# Substitutions in a nanobody against a BMC domain protein

The target was a BMC domain-containing protein from Bacillaceae, a member of the family known for building the shells of bacterial microcompartments. The modelled binding site combined a β-strand, a neighbouring helix and the adjoining loops.

Target sequence, possibly one domain of a longer protein: MRKTVGMIETIGIATAIEATDRMLKTADVKLFQVNKTDPALITTYIAGDVTAVYAAIEVGKQTAEQTGALVAYSVISAADGQTLERLIVE

Starting nanobody (VHH) sequence: EVQLVESGGGVVQPGGSLRLSCAASGFTVGDNDMYWYRQAAGIERELIASIYASGTITYVDSVKGRFTISRDNSENTMYLQMNSLRAEDTGLYYCTALVPLQYNPYHESGRIYWGQGTLVTVSS

Backbone model:
Amino acid sequence: MRKTVGMIETIGIATAIEATDRMLKTADVKLFQVNKTDPALITTYIAGDVTAVYAAIEVGKQTAEQTGALVAYSVISAADGQTLERLIVE
Amino acid sequence: EVQLVESGGGVVQPGGSLRLSCAASGFTVGDNDMYWYRQAAGIERELIASIYASGTITYVDSVKGRFTISRDNSENTMYLQMNSLRAEDTGLYYCTALVPLQYNPYHESGRIYWGQGTLVTVSS
């Protein structure tokens, strides 16, 4: 059961795609949601084991920083898998 | 409140030197990843140097050997020493920092803050 959710918020869809691709290739995480707000603000959500999510988020941060496209990140390590499953099912 | 204020930009001849400063408030420079970017007219902003909380430092190839990033925790300031300046180094220089908003075992988050930029002009 996956207990950790990671989020990275970037400017521009090209950076979001590259960062997401690298995150998924670096660690055993699953992409479960991508939101677009305003024309260029992209929020990407991943889930997996706490160690995998931290590793993926570090890579996503570094990827987005190469062009100054990183806006924010978040990692939520929930103890309750039921809460994460409700968010992740979508 | 997080603030970053760059200074030290100016006009210099090719081969000259400048030292940029990035004074920080609202967080500790030594505990956070920090970066220098530059932007020439008509070109996308580019990352040129990074100093991580771990102390790891990276540079892009075009500035390696000429620029040195450093920080001074007692003054809460990051620096960029720029030597052997070239016309291609002309641009607006920004400092940035990735600063945590939440730091507990269950929730970690952060966001990037930008300074206003300081202009560097390399011309004869």
């Amino acid at each position: 059961m996956r207990k950790t959710v990671g989020m990275i918020e970037t400017i521009g869809i090209a950076t979001a795609i590259e960062a997401t691709d690298r995150m998924l290739k670096t660690a055993d995480v699953k992409l479960f949601q991508v939101n677009k707000t305003d024309p260029a603000l992209i929020t990407t959500y991943i889930a997996g084991d706490v160690t995998a999510v931290y590793a993926a988020i570090e890579v996503g941060k570094q990827t987005a920083e190469q062009t100054g496209a990183l806006v924010a990140y978040s990692v939520i390590s929930a103890a309750d898998g039921q809460t994460l499953e409700r968010l992740i099912v979508e | 409140e997080v603030q970053l204020v760059e200074s030290g930009g100016g006009v210099v001849q090719p081969g000259g030197s400048l030292r940029l400063s990035c004074a920080a408030s609202g967080f500790t420079v030594g505990d956070n990843d920090m970066y220098w970017y530059r932007q020439a007219a008509g070109i996308e902003r580019e990352l040129i140097a990074s100093i991580y909380a771990s102390g790891t430092i990276t540079y892009v190839d075009s500035v390696k050997g000429r620029f040195t990033i450093s920080r001074d925790n007692s003054e809460n300031t990051m620096y960029l020493q720029m030597n052997s300046l070239r016309a291609e180094d002309t641009g607006l220089y920004y400092c940035t920092a990735l600063v945590p908003l939440q730091y507990n075992p269950y929730h970690e988050s952060g966001r990037i803050y930008w300074g206003q930029g300081t202009l560097v002009t390399v011309s004869s």

Residues are numbered sequentially along each chain, not by an antibody scheme. Nothing was measured in a laboratory: all structures and outcomes were computed.

In the starting design, nanobody CDR3 residues 106 to 112 ran alongside target residues 71 to 77, joined to them by backbone hydrogen bonds. Framework residues Y37, L47 and W114 met the target around E65, Q66 and G68. Each trial was compared with the parent sequence, meaning the best design up to that point, and its substitutions were carried forward only if it scored above that parent.

Trial 1. Y35T+E108L changed two nanobody loops. Y35, in CDR1, only grazed target E65, while E108 hydrogen-bonded to target Y54 and Y73, lay against Y73 and paired with the backbone of V75. Predicted binding was weaker, and the variant could not be placed reliably on the target. Removing the ring or the glutamate's hydrogen bonds could each have been costly, but the two effects could not be separated.

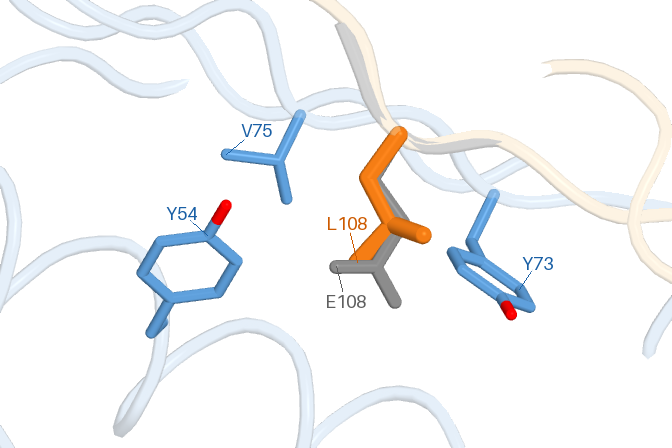
Nanobody E108L is shown near target Y54, Y73 and V75, with the old side chain gray, the new one orange and target residues blue. Dashes in these pictures mark polar contacts in a single prediction; the text goes by what most predictions agree on, which may be fewer bonds.

Trial 2. G110W+I112N altered a glycine that paired with the backbone of target Y73 and an isoleucine that paired with V71 and rested on L70. Computed binding went up, and this variant became the parent sequence. Both backbone pairings survived, W110 lay against Y73, and N112 hydrogen-bonded to the backbone of L70. Nanobody D33 gained a salt bridge to target K61, S109 took over from H107 in bonding to target S74, and E108 let go of Y73. Covering an aromatic ring and satisfying a backbone polar group were both plausible sources of the gain.

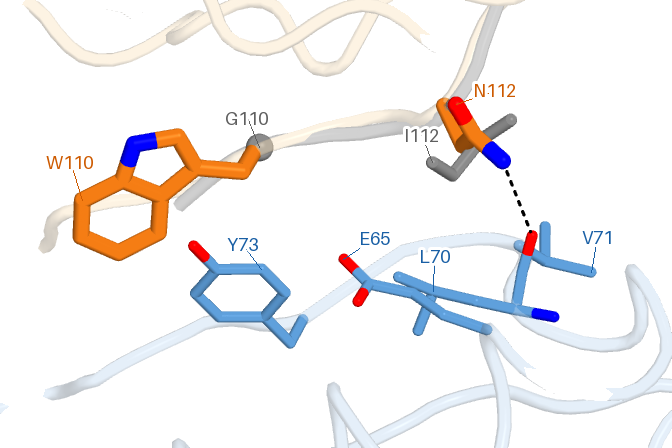
I112N and G110W are shown with target E65, L70, V71 and Y73.

Trial 3. R111Y replaced an arginine that made only glancing contact with target V71 and A72. The variant scored about level with the parent sequence and was set aside. The tyrosine settled against A72, but nanobody E108 lost its hydrogen bond to target Y54, so a small gain may have been offset by a small loss.

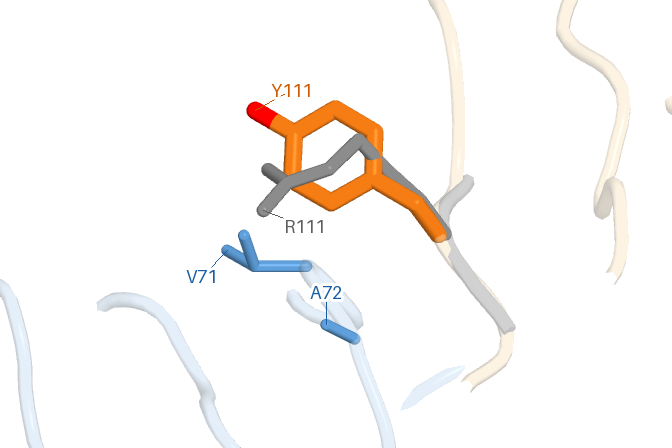
R111Y is shown beside target V71 and A72.

Trial 4. W110L exchanged the tryptophan lying on target Y73 for a smaller, aliphatic side chain. Computed binding went down. Leucine still touched Y73 and kept the backbone hydrogen bond, so the contacts alone did not explain the drop. A broad, flat indole probably covered the tyrosine ring better than a branched leucine could.

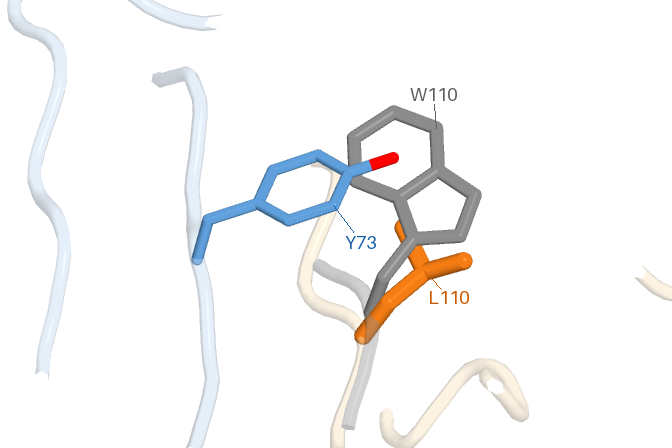
W110L is shown next to target Y73.

Trial 5. S109L put leucine in place of a serine that hydrogen-bonded to target S74. Predicted binding was essentially unchanged, and serine stayed. The leucine brushed target M7, A72, Y73 and S74, while nanobody E108 picked up a backbone hydrogen bond to S74. The serine's bond appeared dispensable, as exposed hydrogen bonds often are when water can stand in for them.

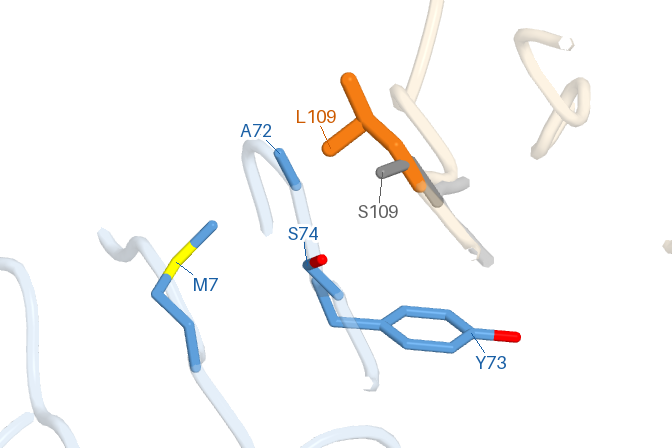
S109L is shown among target M7, A72, Y73 and S74.

Trial 6. H107V+E108T replaced a histidine resting on target I76 and a glutamate bonded to Y54 and the backbone of V75. The pair scored about the same as the parent sequence and was not kept. Valine maintained the I76 contact, and threonine held the backbone pairing without bonding to Y54. Both are β-branched residues that suit extended strands, which may have made up for the missing bond.

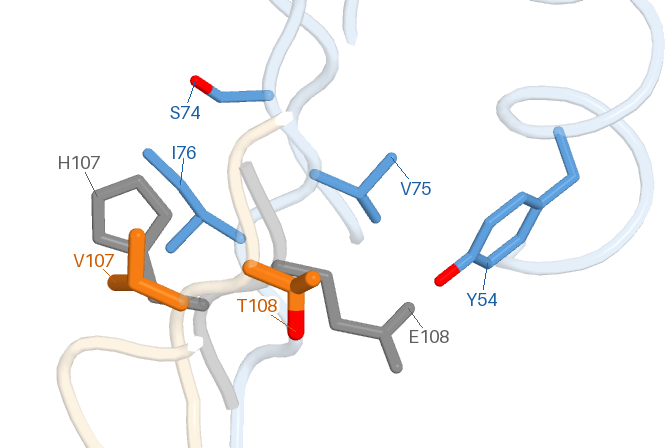
E108T and H107V are shown with target Y54, S74, V75 and I76.

Trial 7. Y103G+W110G removed two aromatic side chains from CDR3. Y103 had no consistent target contact, whereas W110 lay on Y73. Predicted binding was weaker. G110 retained only its backbone bond, and nanobody D33 lost its salt bridge to target K61. Hydrogen bonds to target E65 and S74 passed from nanobody Y35 to Y37 and from S109 to H107. Uncovering Y73 was the likeliest cause, although two glycines could also have loosened the loop.

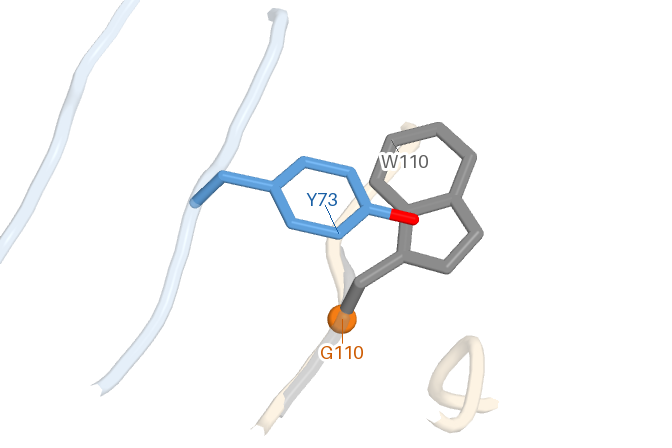
W110G is shown beside target Y73.

Trial 8. E108D+W110G shortened the acid that hydrogen-bonded to target Y54 and took away the indole on Y73. This variant scored below the parent sequence. Aspartate bonded to Y54 and nestled against it, and both backbone pairings held. However, position 110 no longer covered Y73, and the links from nanobody D33 to target K61 and from S109 to S74 disappeared. The shared losses with trial 7 suggested a role for the tryptophan, without clearing the aspartate.

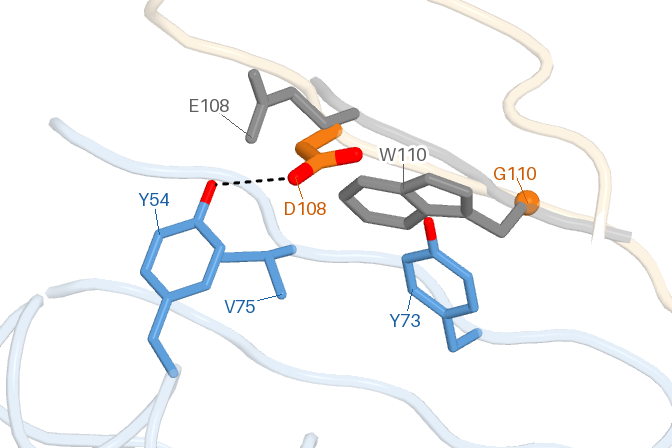
E108D and W110G are shown with target Y54, Y73 and V75.

Trial 9. N112T changed the asparagine that hydrogen-bonded to the backbone of target L70 and paired with V71. Predicted binding was stronger, making this the new parent sequence. Threonine preserved both bonds and also pressed against V71, while nanobody L47 gained a backbone hydrogen bond with target Q66. With a hydroxyl and a methyl on one short side chain, threonine probably suited a spot that offered both polar backbone and nonpolar surface.

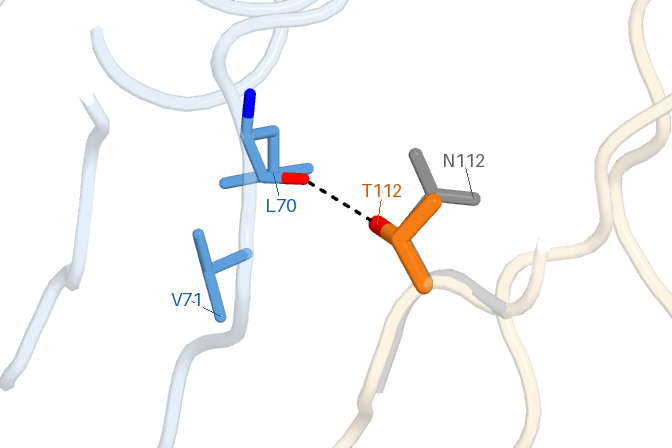
N112T is shown next to target L70 and V71.

Trial 10. E108D, this time alone, trimmed one methylene from the glutamate bonded to target Y54 and the V75 backbone. Computed binding went down. Aspartate made the same bonds, though the backbone link between nanobody L47 and target Q66 was lost. The local contacts gave no clear explanation, but aspartate's low preference for β-strands may have contributed.

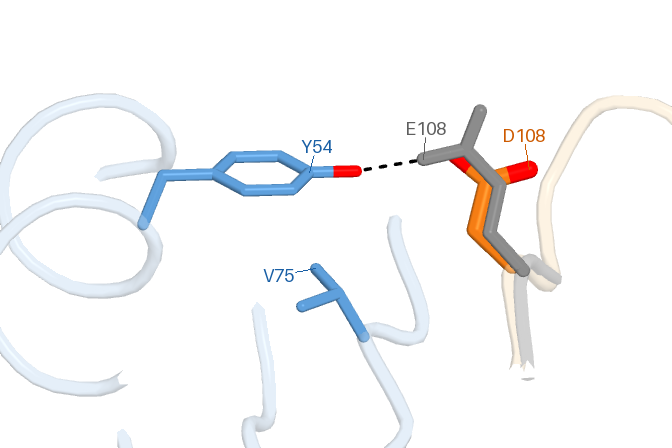
E108D is shown with target Y54 and V75.

Trial 11. E108S+R111D replaced the glutamate that bonded to target Y54 and reversed the charge of the arginine skimming V71 and A72. The variant scored far below the parent sequence, and no dependable bound arrangement emerged. Earlier trials had tolerated the loss of either original side chain, so the incoming residues were the likelier problem. Aspartate within the paired stretch might have destabilized it, but neither substitution was tested alone.

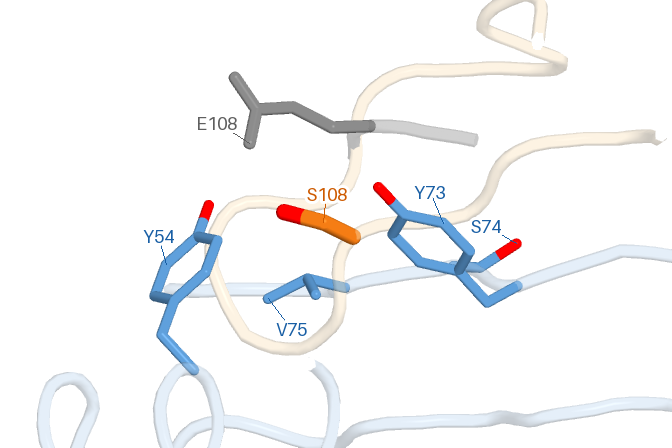
E108S is shown near target Y54, Y73, S74 and V75, with the variant laid onto the earlier design's pose.

Trial 12. E108H+W110G altered the nanobody side chains that met target Y54 and Y73, respectively. Predicted binding was weaker. Both positions were left with only their backbone bonds. Nanobody D33 and L98 lost contact with target K61, and the hydrogen bond to S74 moved from S109 to H107. Every return to glycine had now cost the salt bridge, hinting that W110 also helped to seat the nanobody against the helix.

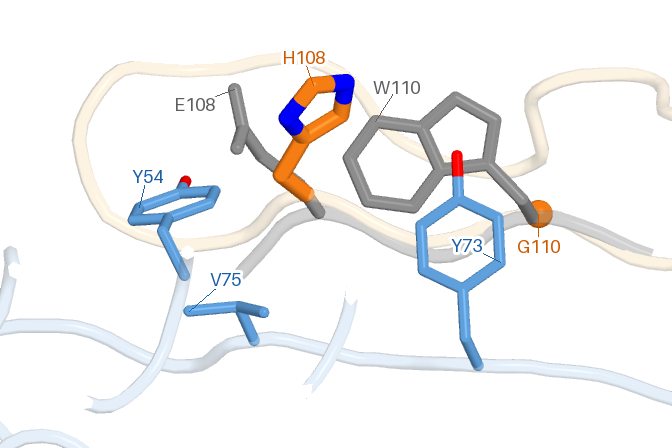
E108H and W110G are shown beside target Y54, Y73 and V75.

Trial 13. L98W+H107E enlarged a leucine tucked among target K61, L70 and Y73, and put an acid in place of the histidine on I76. Computed binding went down sharply, leaving no trustworthy model of the complex. Tryptophan may have been too large for the space between helix and strand, and a charge beside nonpolar I76 may have added a penalty.

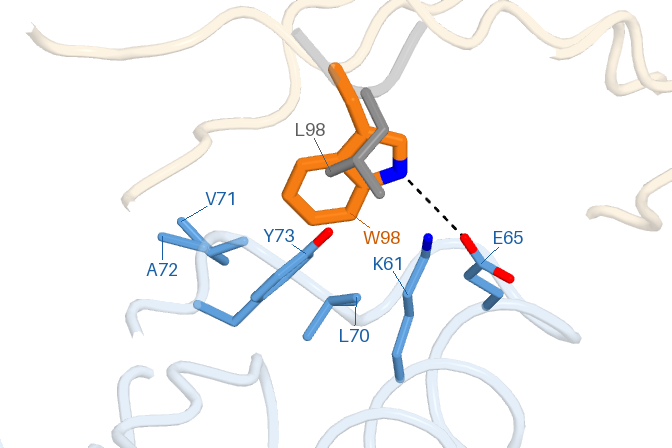
L98W is shown among target K61, E65, L70, V71, A72 and Y73.

Trial 14. P100R+E108K introduced two positive side chains. P100 had no lasting target contact, and E108 bonded to Y54 and the V75 backbone. The variant scored above the parent sequence and replaced it. R100 found no steady partner, K108 kept only the backbone pairing, and nanobody S109 now touched target S74 without a hydrogen bond. These contacts did not account for the gain. A better charge match to the mildly acidic target or a change in loop shape was possible, and neither substitution could be credited alone.

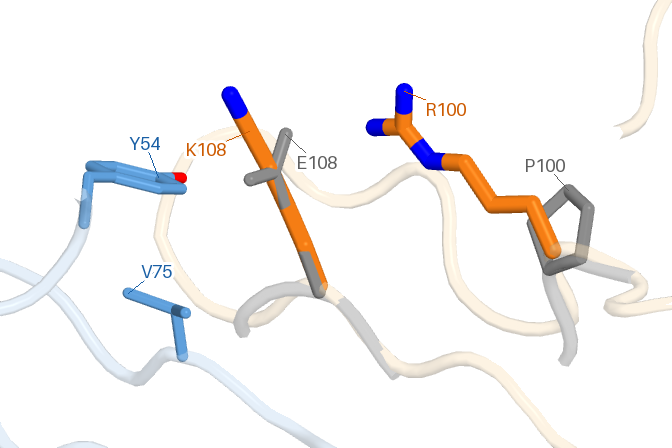
E108K and P100R are shown with target Y54 and V75.

Trial 15. Y35A+K108L replaced a tyrosine that by now lay against target E65 and hydrogen-bonded to it, along with the lysine paired with the V75 backbone. Computed binding went down. Alanine made no stable contact, leucine kept the backbone bond, and nanobody T112 stopped pressing on target V71. Losing the tyrosine's hold on the helix was a reasonable explanation, but as in trial 1, it was confounded with leucine at 108.

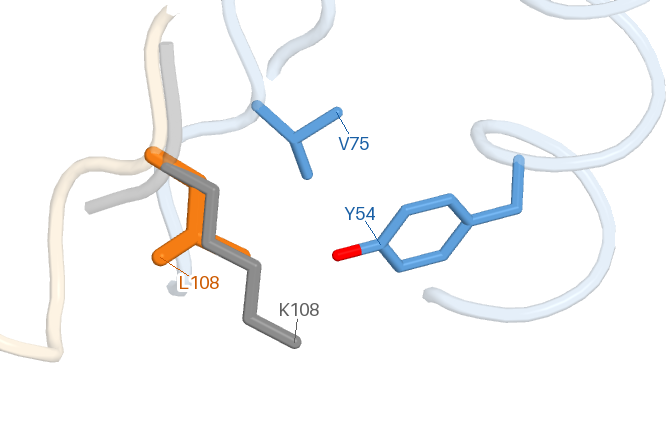
K108L is shown next to target Y54 and V75.

Trial 16. S109W+T112I changed the serine touching target S74 and the threonine that bonded to the L70 backbone and leaned on V71. Predicted binding was much weaker. Tryptophan rested on S74, and isoleucine touched L70 and V71 but could not supply a side-chain hydrogen bond. Nanobody Y37 also lost its packing against target E65, and L47 its backbone bond with Q66. Since position 109 had accepted leucine, the missing hydroxyl at 112 was the stronger suspect, though tryptophan's bulk could have mattered.

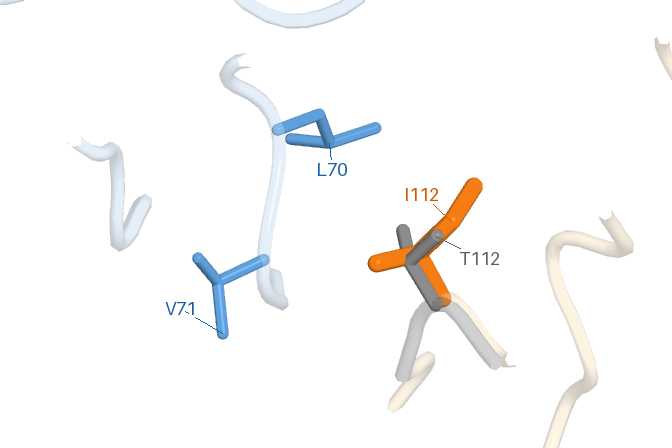
T112I is shown beside target L70 and V71.

Trial 17. T112Y placed a large aromatic residue where threonine met target L70 and V71. The result scored far below the parent sequence. Tyrosine touched E65, L70 and V71 and kept the backbone pairing, but the hydrogen bond to L70 was gone. Nanobody L47 lost contact with target Q66, and Y37 no longer lay against E65. The ring probably carried its hydroxyl too far out and crowded the framework away from the helix.

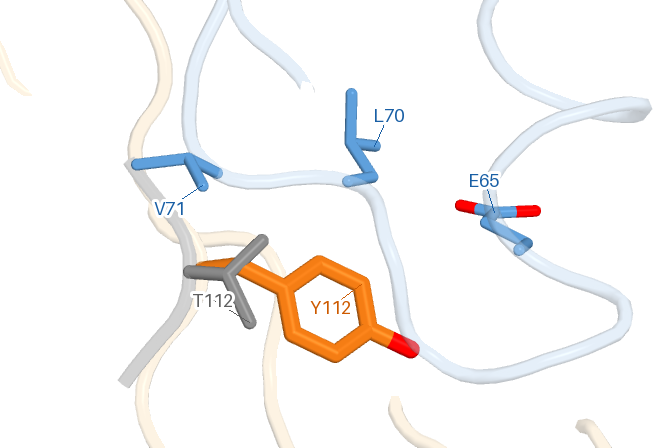
T112Y is shown with target E65, L70 and V71.

Trial 18. Y106E replaced a tyrosine whose only contact was a backbone pairing with target S77. Computed binding hardly moved, so tyrosine was retained. Glutamate preserved the pairing and also touched A78, suggesting that this position contributed mainly through its backbone.

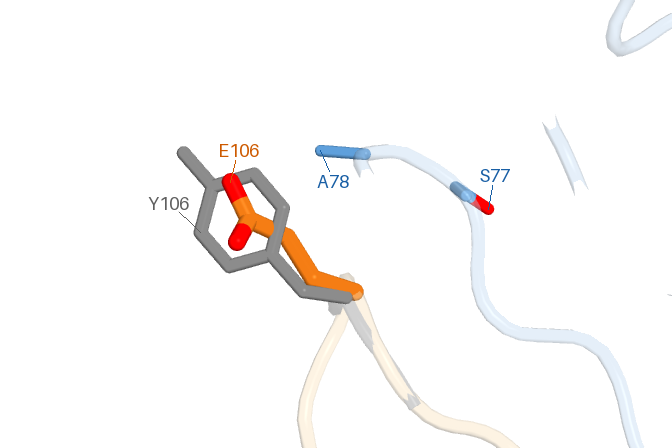
Y106E is shown near target S77 and A78.

The best design overall came from trial 14 and carried P100R+E108K+G110W+I112T relative to the start. Its predicted binding was far stronger than that of the starting nanobody, and its interface was modelled with moderate confidence.

Final sequence: EVQLVESGGGVVQPGGSLRLSCAASGFTVGDNDMYWYRQAAGIERELIASIYASGTITYVDSVKGRFTISRDNSENTMYLQMNSLRAEDTGLYYCTALVRLQYNPYHKSWRTYWGQGTLVTVSS

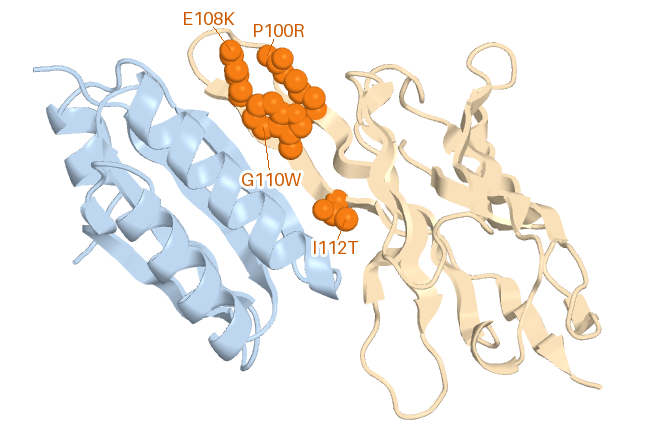
The whole final complex is shown with the target pale blue, the nanobody pale orange and the side chains that differ from the start as orange spheres.

Against this target, the predictions favored an extended CDR3 whose positions 106, 108, 110 and 112 paired with the backbone of target S77, V75, Y73 and V71. The clearest side-chain preferences were for tryptophan at 110, covering Y73, and a small hydrogen-bonding residue at 112, best of all threonine, which reached the L70 backbone while touching V71. Around these, the favored design placed L98 between helix and strand, D33 opposite target K61, Y35 and Y37 on E65, and framework L47, E44 and W114 on Q66, T67 and G68. None of those supporting residues was varied alone.

The predictions were more permissive at nanobody positions 106, 107, 109 and 111, each of which accepted at least one alternative, and they favored arginine at 100 together with lysine at 108. They disfavored leucine or glycine at 110, tyrosine at 112 and aspartate at 108. On the less direct evidence of paired substitutions, they also argued against isoleucine at 112, tryptophan at 98, acids at 107 or 111, and removing the ring of Y35.